Interviewer: The target is small ribosomal subunit protein eS24 from Candidatus Verstraetearchaeota: MSSEEYQISIVEDRFNPLLERREVKIEVVSKSTPKRDLLRKAVASSLKVPVECVYVRSCLSSFGTNISMCRVHVYKDPERGKKLEPKHVQLRNLSREERAQALSSQSASKSSEKK

The starting design, our first baseline, is an 86-residue minibinder: SWEAMAEVISVLRAYGSPDALELGQLMENMVRREGASDYEFRRAKNLARKLIRELKSPKYRELRRYVMEGLYLIRDFERRWRRRNQ

The predicted pose of the binder on its target:
């Protein structure tokens, strides 16, 4: 089991009225580059919001440091995030197991897309 | 960049017209596949131009700016993709 602890500092937290979401920039201290699914959960806990409302968009680490600069989007409800976030972003925020489940449930409806 | 395309995709989904949803899907496919067919490039650009013309009202100024950025991102990606694959 992963037990990596992330020390999270909010650098910027602004509201995007066009997309009705928070756009949060955080500084993360960790031993290695943060894993998106674990960071997602840590951010949700830090901001006291449901994990389903949180999407990690990017994490950029500096060479030779334990510091990553991450961009995170937070929606007011899970359905808005699912509607607005691109599918590849949604999939990258899932654990390996969750991603496999999501892709498997799509396969039957996608079998005839090739023309 | 792919992050800039992701922002435009989100805006298109928020607007939600049929043309916007189709353009967003084409752009997402480009990101996922890191490529597109000639037809897909042409269709995406045509949809973007159509949306830009439709969104002339001042109330759509910010949305229109995102679609204009989307058009530039598609053209830039197409140019780079052709250099790598032609």
């Amino acid at each position: 089991m992963s037990s990596e602890e992330y020390q999270i500092s909010i650098v910027e937290d602004r509201f995007n009225p066009l997309l009705e979401r928070r756009e949060v920039k955080i500084e993360v201290v960790s031993k290695s580059t943060p894993k998106r699914d674990l960071l997602r959960k840590a951010v949700a806990s830090s901001l006291k919001v449901p994990v389903e409302c949180v999407y990690v968009r990017s994490c950029l680490s500096s060479f030779g440091t334990n510091i990553s600069m991450c961009r995170v989007h937070v929606y007011k409800d899970p359905e808005r995030g699912k509607k607005l976030e691109p599918k590849h972003v949604q999939l990258r925020n899932l654990s390996r197991e969750e991603r496999a489940q999501a892709l498997s449930s799509q396969s039957a409806s996608k079998s005839s897309e090739k023309k | 960049s792919w992050e800039a395309m992701a922002e435009v995709i989100s805006v298109l989904r928020a607007y939600g017209s049929p043309d916007a949803l189709e353009l967003g899907q084409l752009m997402e496919n480009m990101v996922r596949r890191e490529g597109a067919s000639d037809y897909e490039f042409r269709r995406a650009k045509n949809l973007a131009r159509k949306l830009i013309r439709e969104l002339k009202s001042p109330k759509y100024r910010e949305l229109r700016r995102y679609v204009m950025e989307g058009l530039y991102l598609i053209r830039d990606f197409e140019r780079r993709w052709r250099r790598r694959n032609q």

Where do they meet?

Designer: On binder helix 1, Glu3 forms salt bridges with target Arg57 and Arg92, and Glu7 with target Arg21 and Arg57. Binder Ile9, Ser10, Val11, Arg13 and Ala14 cover a nonpolar target patch of Leu18, Leu19, Leu84 and Pro86. Helix 2 meets target Pro86, Lys87 and His88, while helix 4 rests Glu62 and Tyr66 against target Leu18. These structures are model-generated, and every binding effect is predicted from them rather than measured.

Interviewer: Does R13Q outperform the baseline?

Designer: No, it is predicted to underperform badly. Binder Arg13 lies against target Leu84 and hydrogen-bonds to the Glu85 backbone, though close to the like charge of Lys87. Glutamine removes that repulsion, yet the variant has no reliable pose, so the cause is unclear.

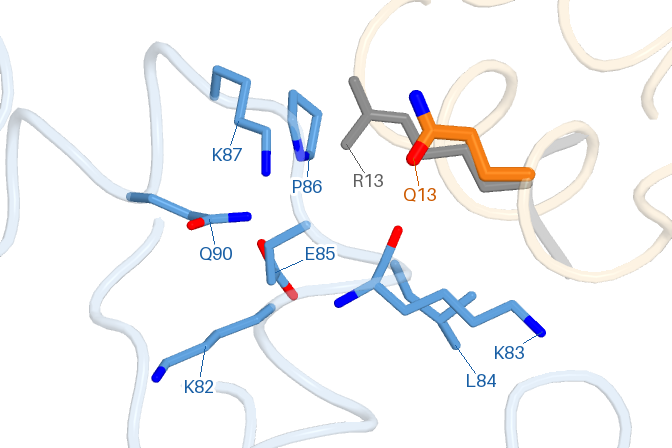
R13Q laid onto the earlier pose near target Leu84, Glu85 and Lys87, with the old side chain gray, the new one orange and target residues blue. Here and below, any dashes link polar atoms that lie close in one sampled model; the discussion ignores those that don't recur across predictions.

Interviewer: Does S10T+E28D gain or lose affinity?

Designer: It loses predicted affinity. Binder Ser10 touches target Leu19 and bonds to the Leu84 backbone, while binder Glu28 bonds to the target's Lys87 backbone. An added methyl or a shorter acid might disturb those bonds, but the new contacts are uncertain.

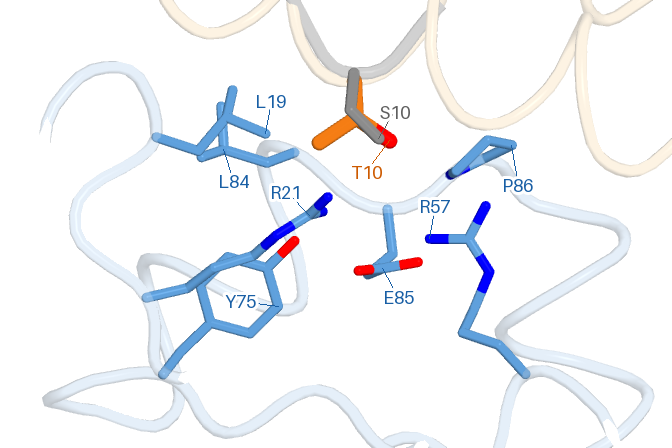
S10T beside target Leu19 and Leu84.

Interviewer: Does V11E+E62K bind more tightly?

Designer: No, modelled binding is far weaker, with no dependable placement. Binder Val11 covers target Leu18 and Leu19, and binder Glu62 also meets Leu18. Putting a carboxylate against leucines is plausibly costly, though the charge reversal at 62 may contribute.

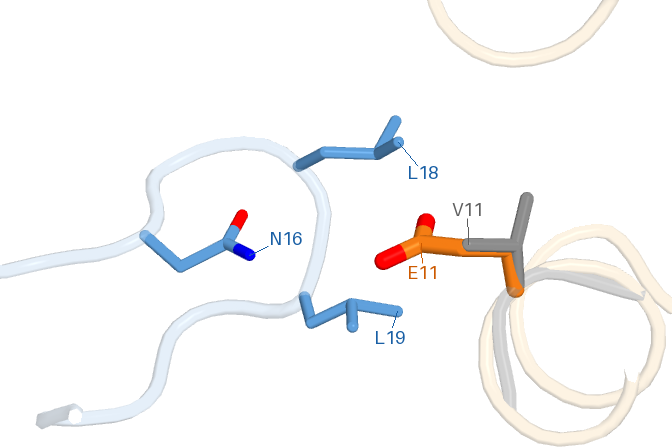
V11E laid onto the earlier pose near target Leu18 and Leu19.

Interviewer: How would you rate E3S+E28Y?

Designer: Very harmful, by prediction. Serine cannot form binder Glu3's salt bridges, and tyrosine brings a bulky ring to where binder Glu28 fits against target Pro86 and Lys87. Either could explain why no clear binding mode emerges.

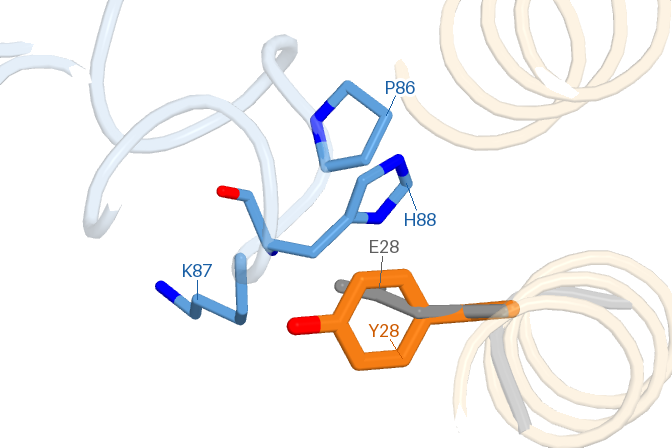
E28Y laid onto the earlier pose near target Pro86, Lys87 and His88.

Interviewer: Is E62R going to bind worse?

Designer: Yes, it is expected to. Binder Glu62 leans on target Leu18 without any salt bridge to the target, and arginine's position is unresolved. Its length or charge may matter, but the contacts don't settle it.

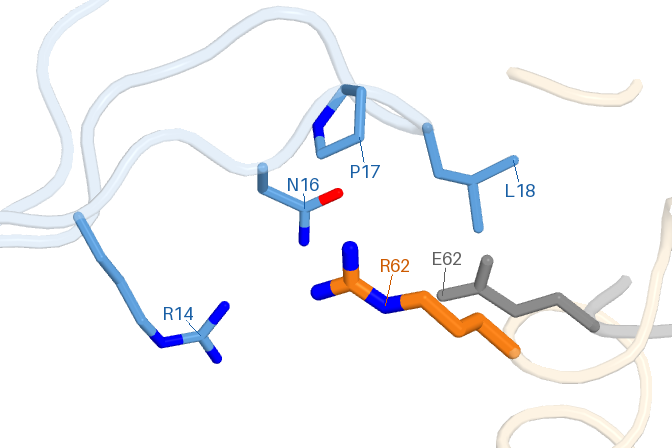
E62R beside target Arg14 and Leu18.

Interviewer: Is it correct that A6I+E7Y beats the baseline?

Designer: No, it is predicted to fall far short, with no trustworthy pose. Tyrosine gives up the charge that pairs binder Glu7 with target Arg21 and Arg57. Binder Ala6 only grazes target Arg57 and Pro86, and isoleucine may not fit there.

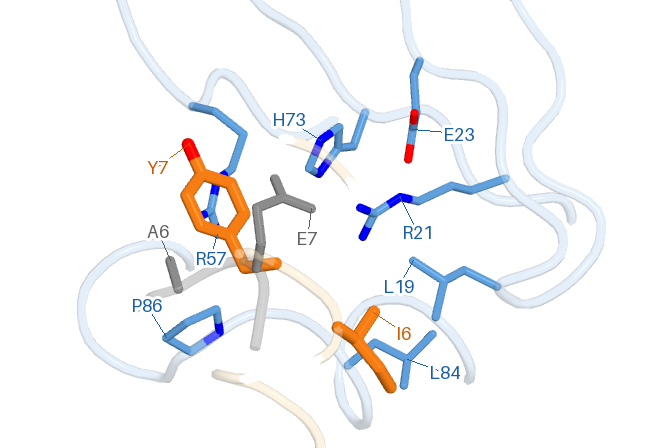
A6I+E7Y beside target Arg21, Arg57 and Pro86.

Interviewer: Is affinity gained or lost with E3Q+E7I?

Designer: Lost, and heavily, in the prediction. Both acids facing the target's arginines become neutral, and the binder cannot be placed reliably. Glutamine can still hydrogen-bond, but the pair of edits probably sacrifices too much charge attraction.

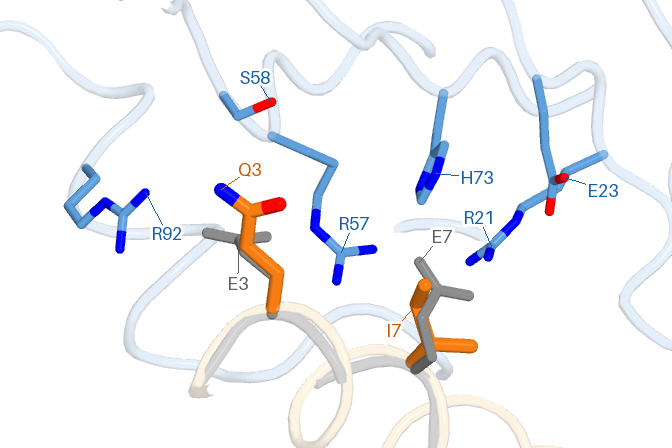
E3Q+E7I laid onto the earlier pose near target Arg21, Arg57 and Arg92.

Interviewer: Does A14W+E62F hold the target more tightly?

Designer: No, computed binding is much weaker. Binder Ala14 sits against target Leu84, and binder Glu62 against target Leu18. Aromatic rings suit leucines chemically but need room, so crowding is possible, although there is no firm structure to show it.

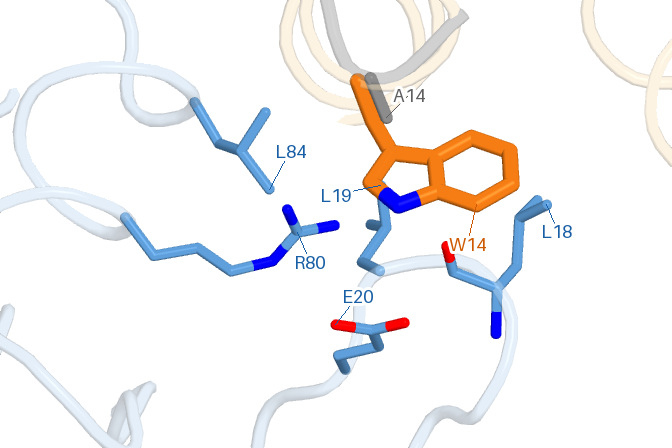
A14W laid onto the earlier pose near target Leu19 and Leu84.

Interviewer: Rate A6L on its own.

Designer: Very harmful, the model suggests, and the pose becomes uncertain. Binder Ala6 makes only glancing contact with target Arg57 and Pro86, but that need not mean spare room. I infer that a small side chain lets helix 1 approach closely.

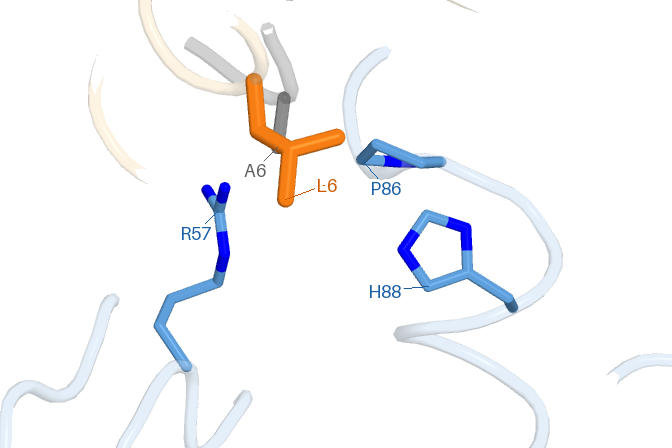
A6L beside target Arg57 and Pro86.

Interviewer: Will E28D+F77L bind worse?

Designer: No, about equally, as modelled. Binder Asp28 keeps the contact with target Pro86 and the bond to the Lys87 backbone, trading packing against Lys87 for a hydrogen bond to His88. Binder Arg32 now meets that histidine too. Neither residue at binder position 77 steadily touches the target. The starting design remains the baseline.

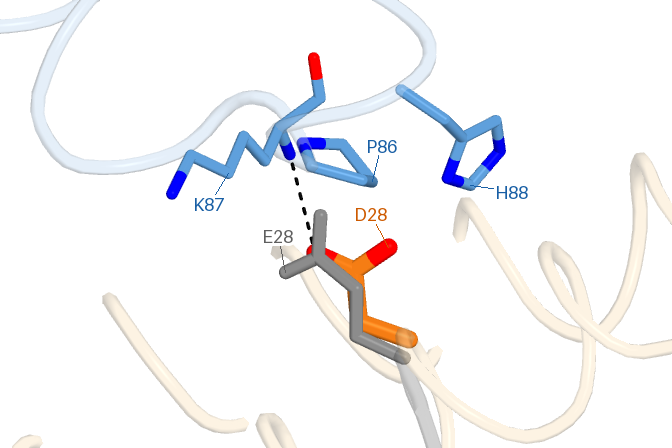
E28D beside target Pro86, Lys87 and His88.

Interviewer: Does E7L outperform the baseline?

Designer: No, its predicted binding is far poorer, with no settled pose. Leucine relieves binder Glu7's repulsion with target Glu23 but cannot pair with target Arg21 and Arg57. This single edit suggests that the salt bridges matter much more.

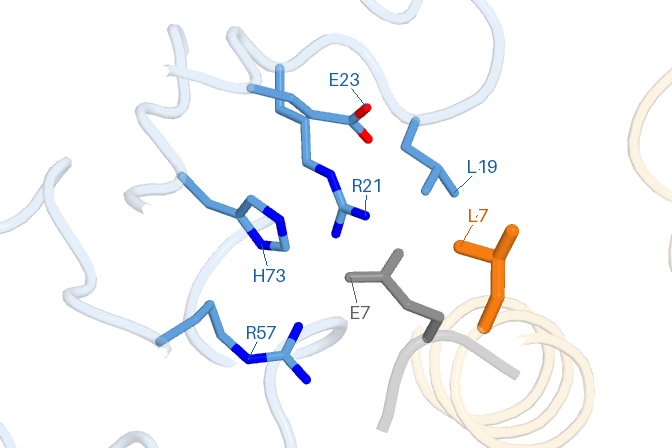
E7L beside target Arg21, Glu23 and Arg57.

Interviewer: Does R13N+E28D lose or gain affinity?

Designer: It gains a great deal of predicted affinity and becomes the baseline. Binder Asn13 still touches target Leu84, but bonds to the Lys83 and Leu84 backbone instead of Glu85, and puts no positive charge beside Lys87. Binder Asp28 bonds to the backbone of target Lys87 and His88 and to the His88 side chain, and binder Arg32 gains contact with His88. Short polar groups seem to suit this exposed backbone. E28D makes little difference alongside F77L, which points toward Asn13 or the combination, but R13N is not seen alone.

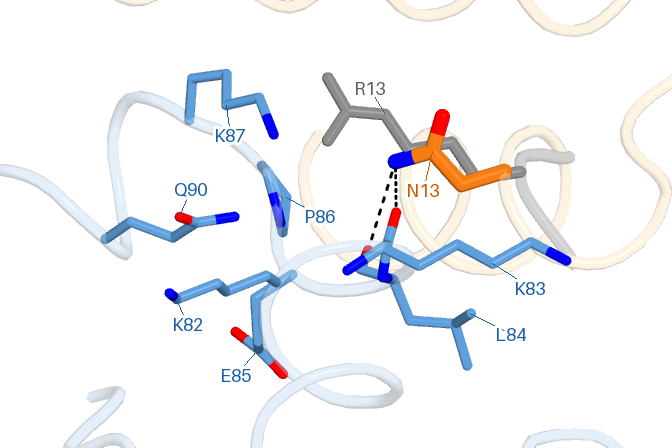
R13N beside target Lys83, Leu84, Glu85 and Lys87.

Interviewer: Does V31G bind more tightly than this new baseline?

Designer: No, it is predicted to bind far more weakly. Binder Val31 rests against target His88, and glycine loses that contact. Binder Asp28 picks up target Pro86, apparently too little to compensate. Glycine may also loosen helix 2.

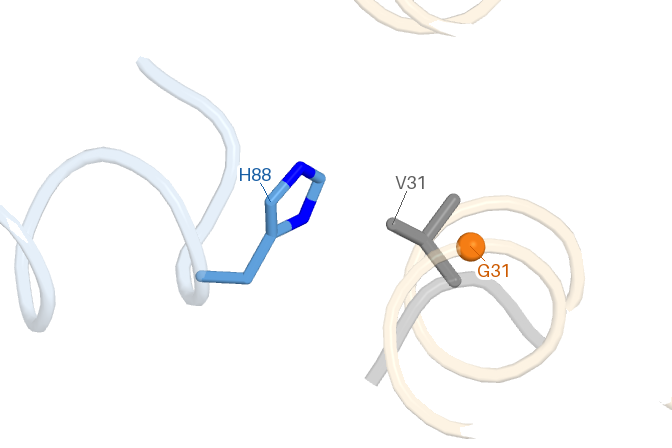
V31G beside target His88.

Interviewer: What is your rating of S10E+N13K?

Designer: Strongly harmful to predicted binding. Binder Ser10 and Asn13 both hydrogen-bond to the target backbone at Leu84. Longer, charged replacements probably cannot reproduce that close geometry, though their contacts are undetermined.

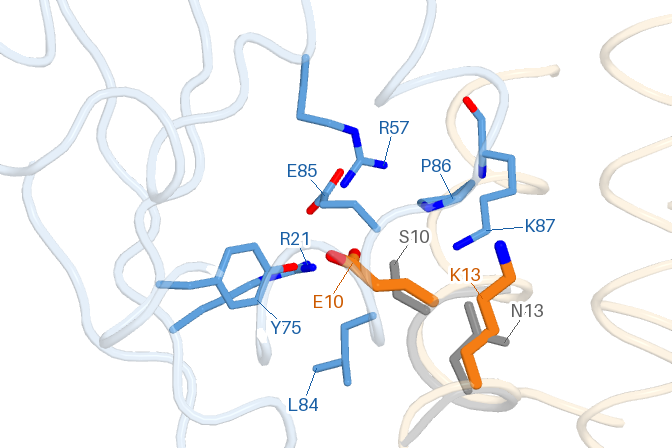
S10E+N13K laid onto the earlier pose near target Arg21, Leu84 and Lys87.

Interviewer: Is I9F+N13F going to bind worse?

Designer: Yes, far worse in the model, with no convincing arrangement. Phenylalanine's side chain cannot make binder Asn13's hydrogen bonds, and a second ring may be too large where binder Ile9 meets target Pro86. Their effects cannot be separated.

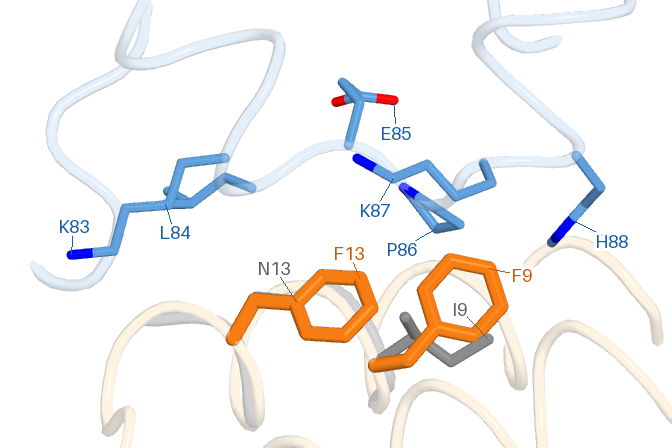
I9F+N13F laid onto the earlier pose near target Lys83, Leu84 and Pro86.

Interviewer: Is it fair to say I9L+A14K outperforms the baseline?

Designer: No, it is expected to underperform severely. Leucine reshapes the side chain facing target Pro86, while lysine puts length and charge where alanine meets target Leu84. Both variants that enlarge binder position 14 fare badly, but each carries another edit and lacks a reliable pose.

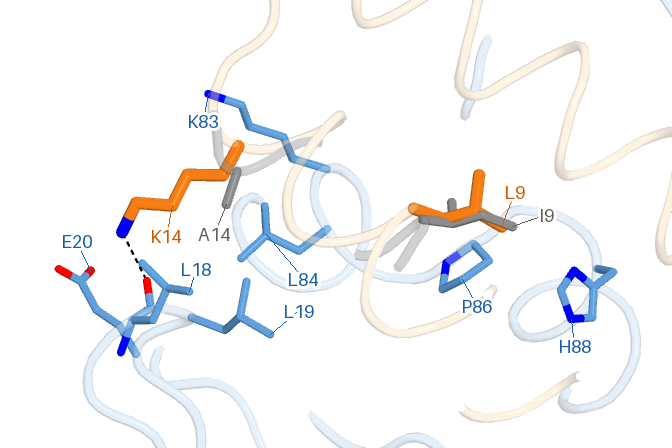
I9L+A14K beside target Leu19, Leu84 and Pro86.

Interviewer: Which way does affinity move with D28E+R32K?

Designer: Sharply down, by prediction, leaving the geometry unclear. Lengthening binder Asp28 could disrupt its hydrogen bonds to target Lys87 and His88, and lysine may cover that histidine less well than binder Arg32 does. Neither edit can take the blame alone.

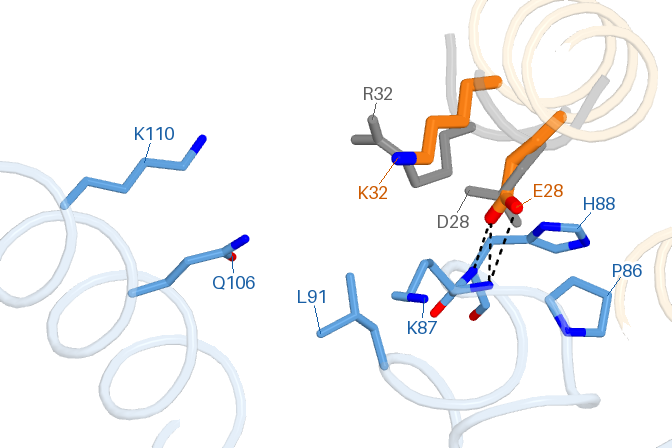
D28E+R32K beside target Lys87, His88 and Leu91.

Interviewer: Does R32M bind more tightly?

Designer: Yes, modelled binding is tighter, and the edit joins the baseline. Binder Met32 lies against target His88 as arginine does, and binder Asp28 adds contact with target Pro86. A flexible, uncharged side chain may suit the histidine ring better than a positive one.

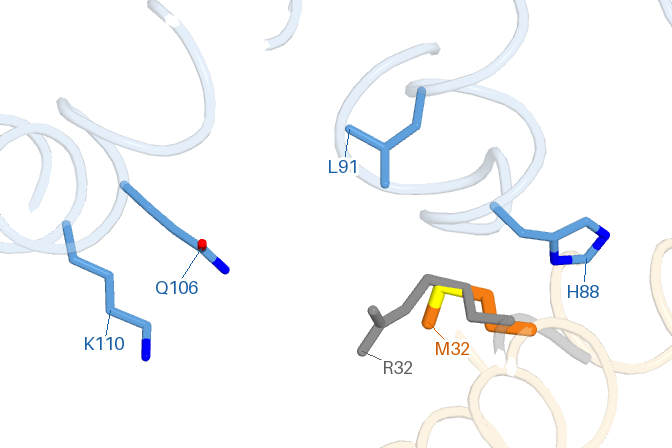
R32M beside target His88 and Leu91.

Interviewer: How do you rate E7D?

Designer: Most likely neutral for predicted binding, so the baseline keeps Glu7. Aspartate preserves the salt bridges to target Arg21 and Arg57 and no longer sits close to target Glu23, while binder Glu3 gains a backbone hydrogen bond to Arg57. Charge seems to matter more than length here.

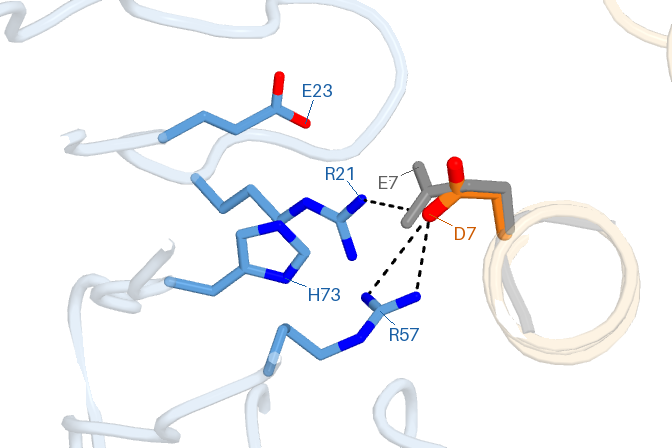
E7D beside target Arg21, Glu23 and Arg57.

Interviewer: Which design ranks best overall?

Designer: The one carrying R13N+E28D+R32M, which has a confidently modelled interface and is predicted to bind far better than the start: SWEAMAEVISVLNAYGSPDALELGQLMDNMVMREGASDYEFRRAKNLARKLIRELKSPKYRELRRYVMEGLYLIRDFERRWRRRNQ

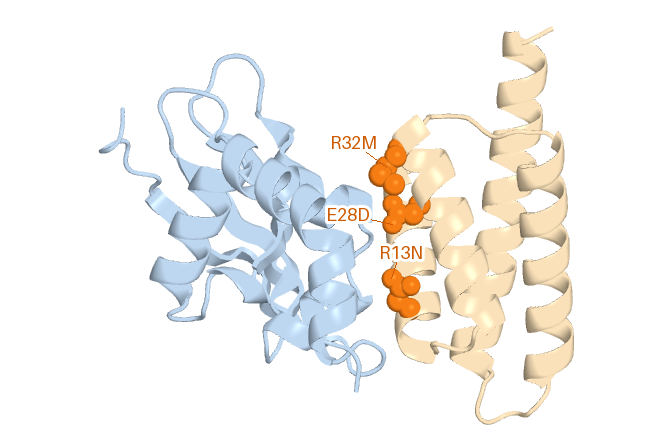
The final complex, with the target pale blue, the binder pale orange and the side chains changed by R13N+E28D+R32M as orange spheres.

Interviewer: What does this target want from a binder?

Designer: The predictions favor an acid of either length at binder position 7, facing target Arg21 and Arg57. Binder Glu3 also pairs with Arg57, though its contribution is not isolated. They favor short hydrogen-bonding side chains, binder Ser10, Asn13 and Asp28, along the target backbone from Lys83 to His88.

Around these, they favor nonpolar packing: binder Val31 and Met32 on target His88, binder Ile9 on target Pro86, binder Val11 on target Leu19, and binder Ala14 on target Leu84. Binder Glu62 and Tyr66 cover target Leu18.

In the binder, single edits argue against a nonpolar residue at 7, a bulky one at 6, glycine at 31, glutamine at 13 and arginine at 62. Paired edits suggest, less certainly, keeping large rings and new charges away from positions 9, 10, 11, 13 and 14.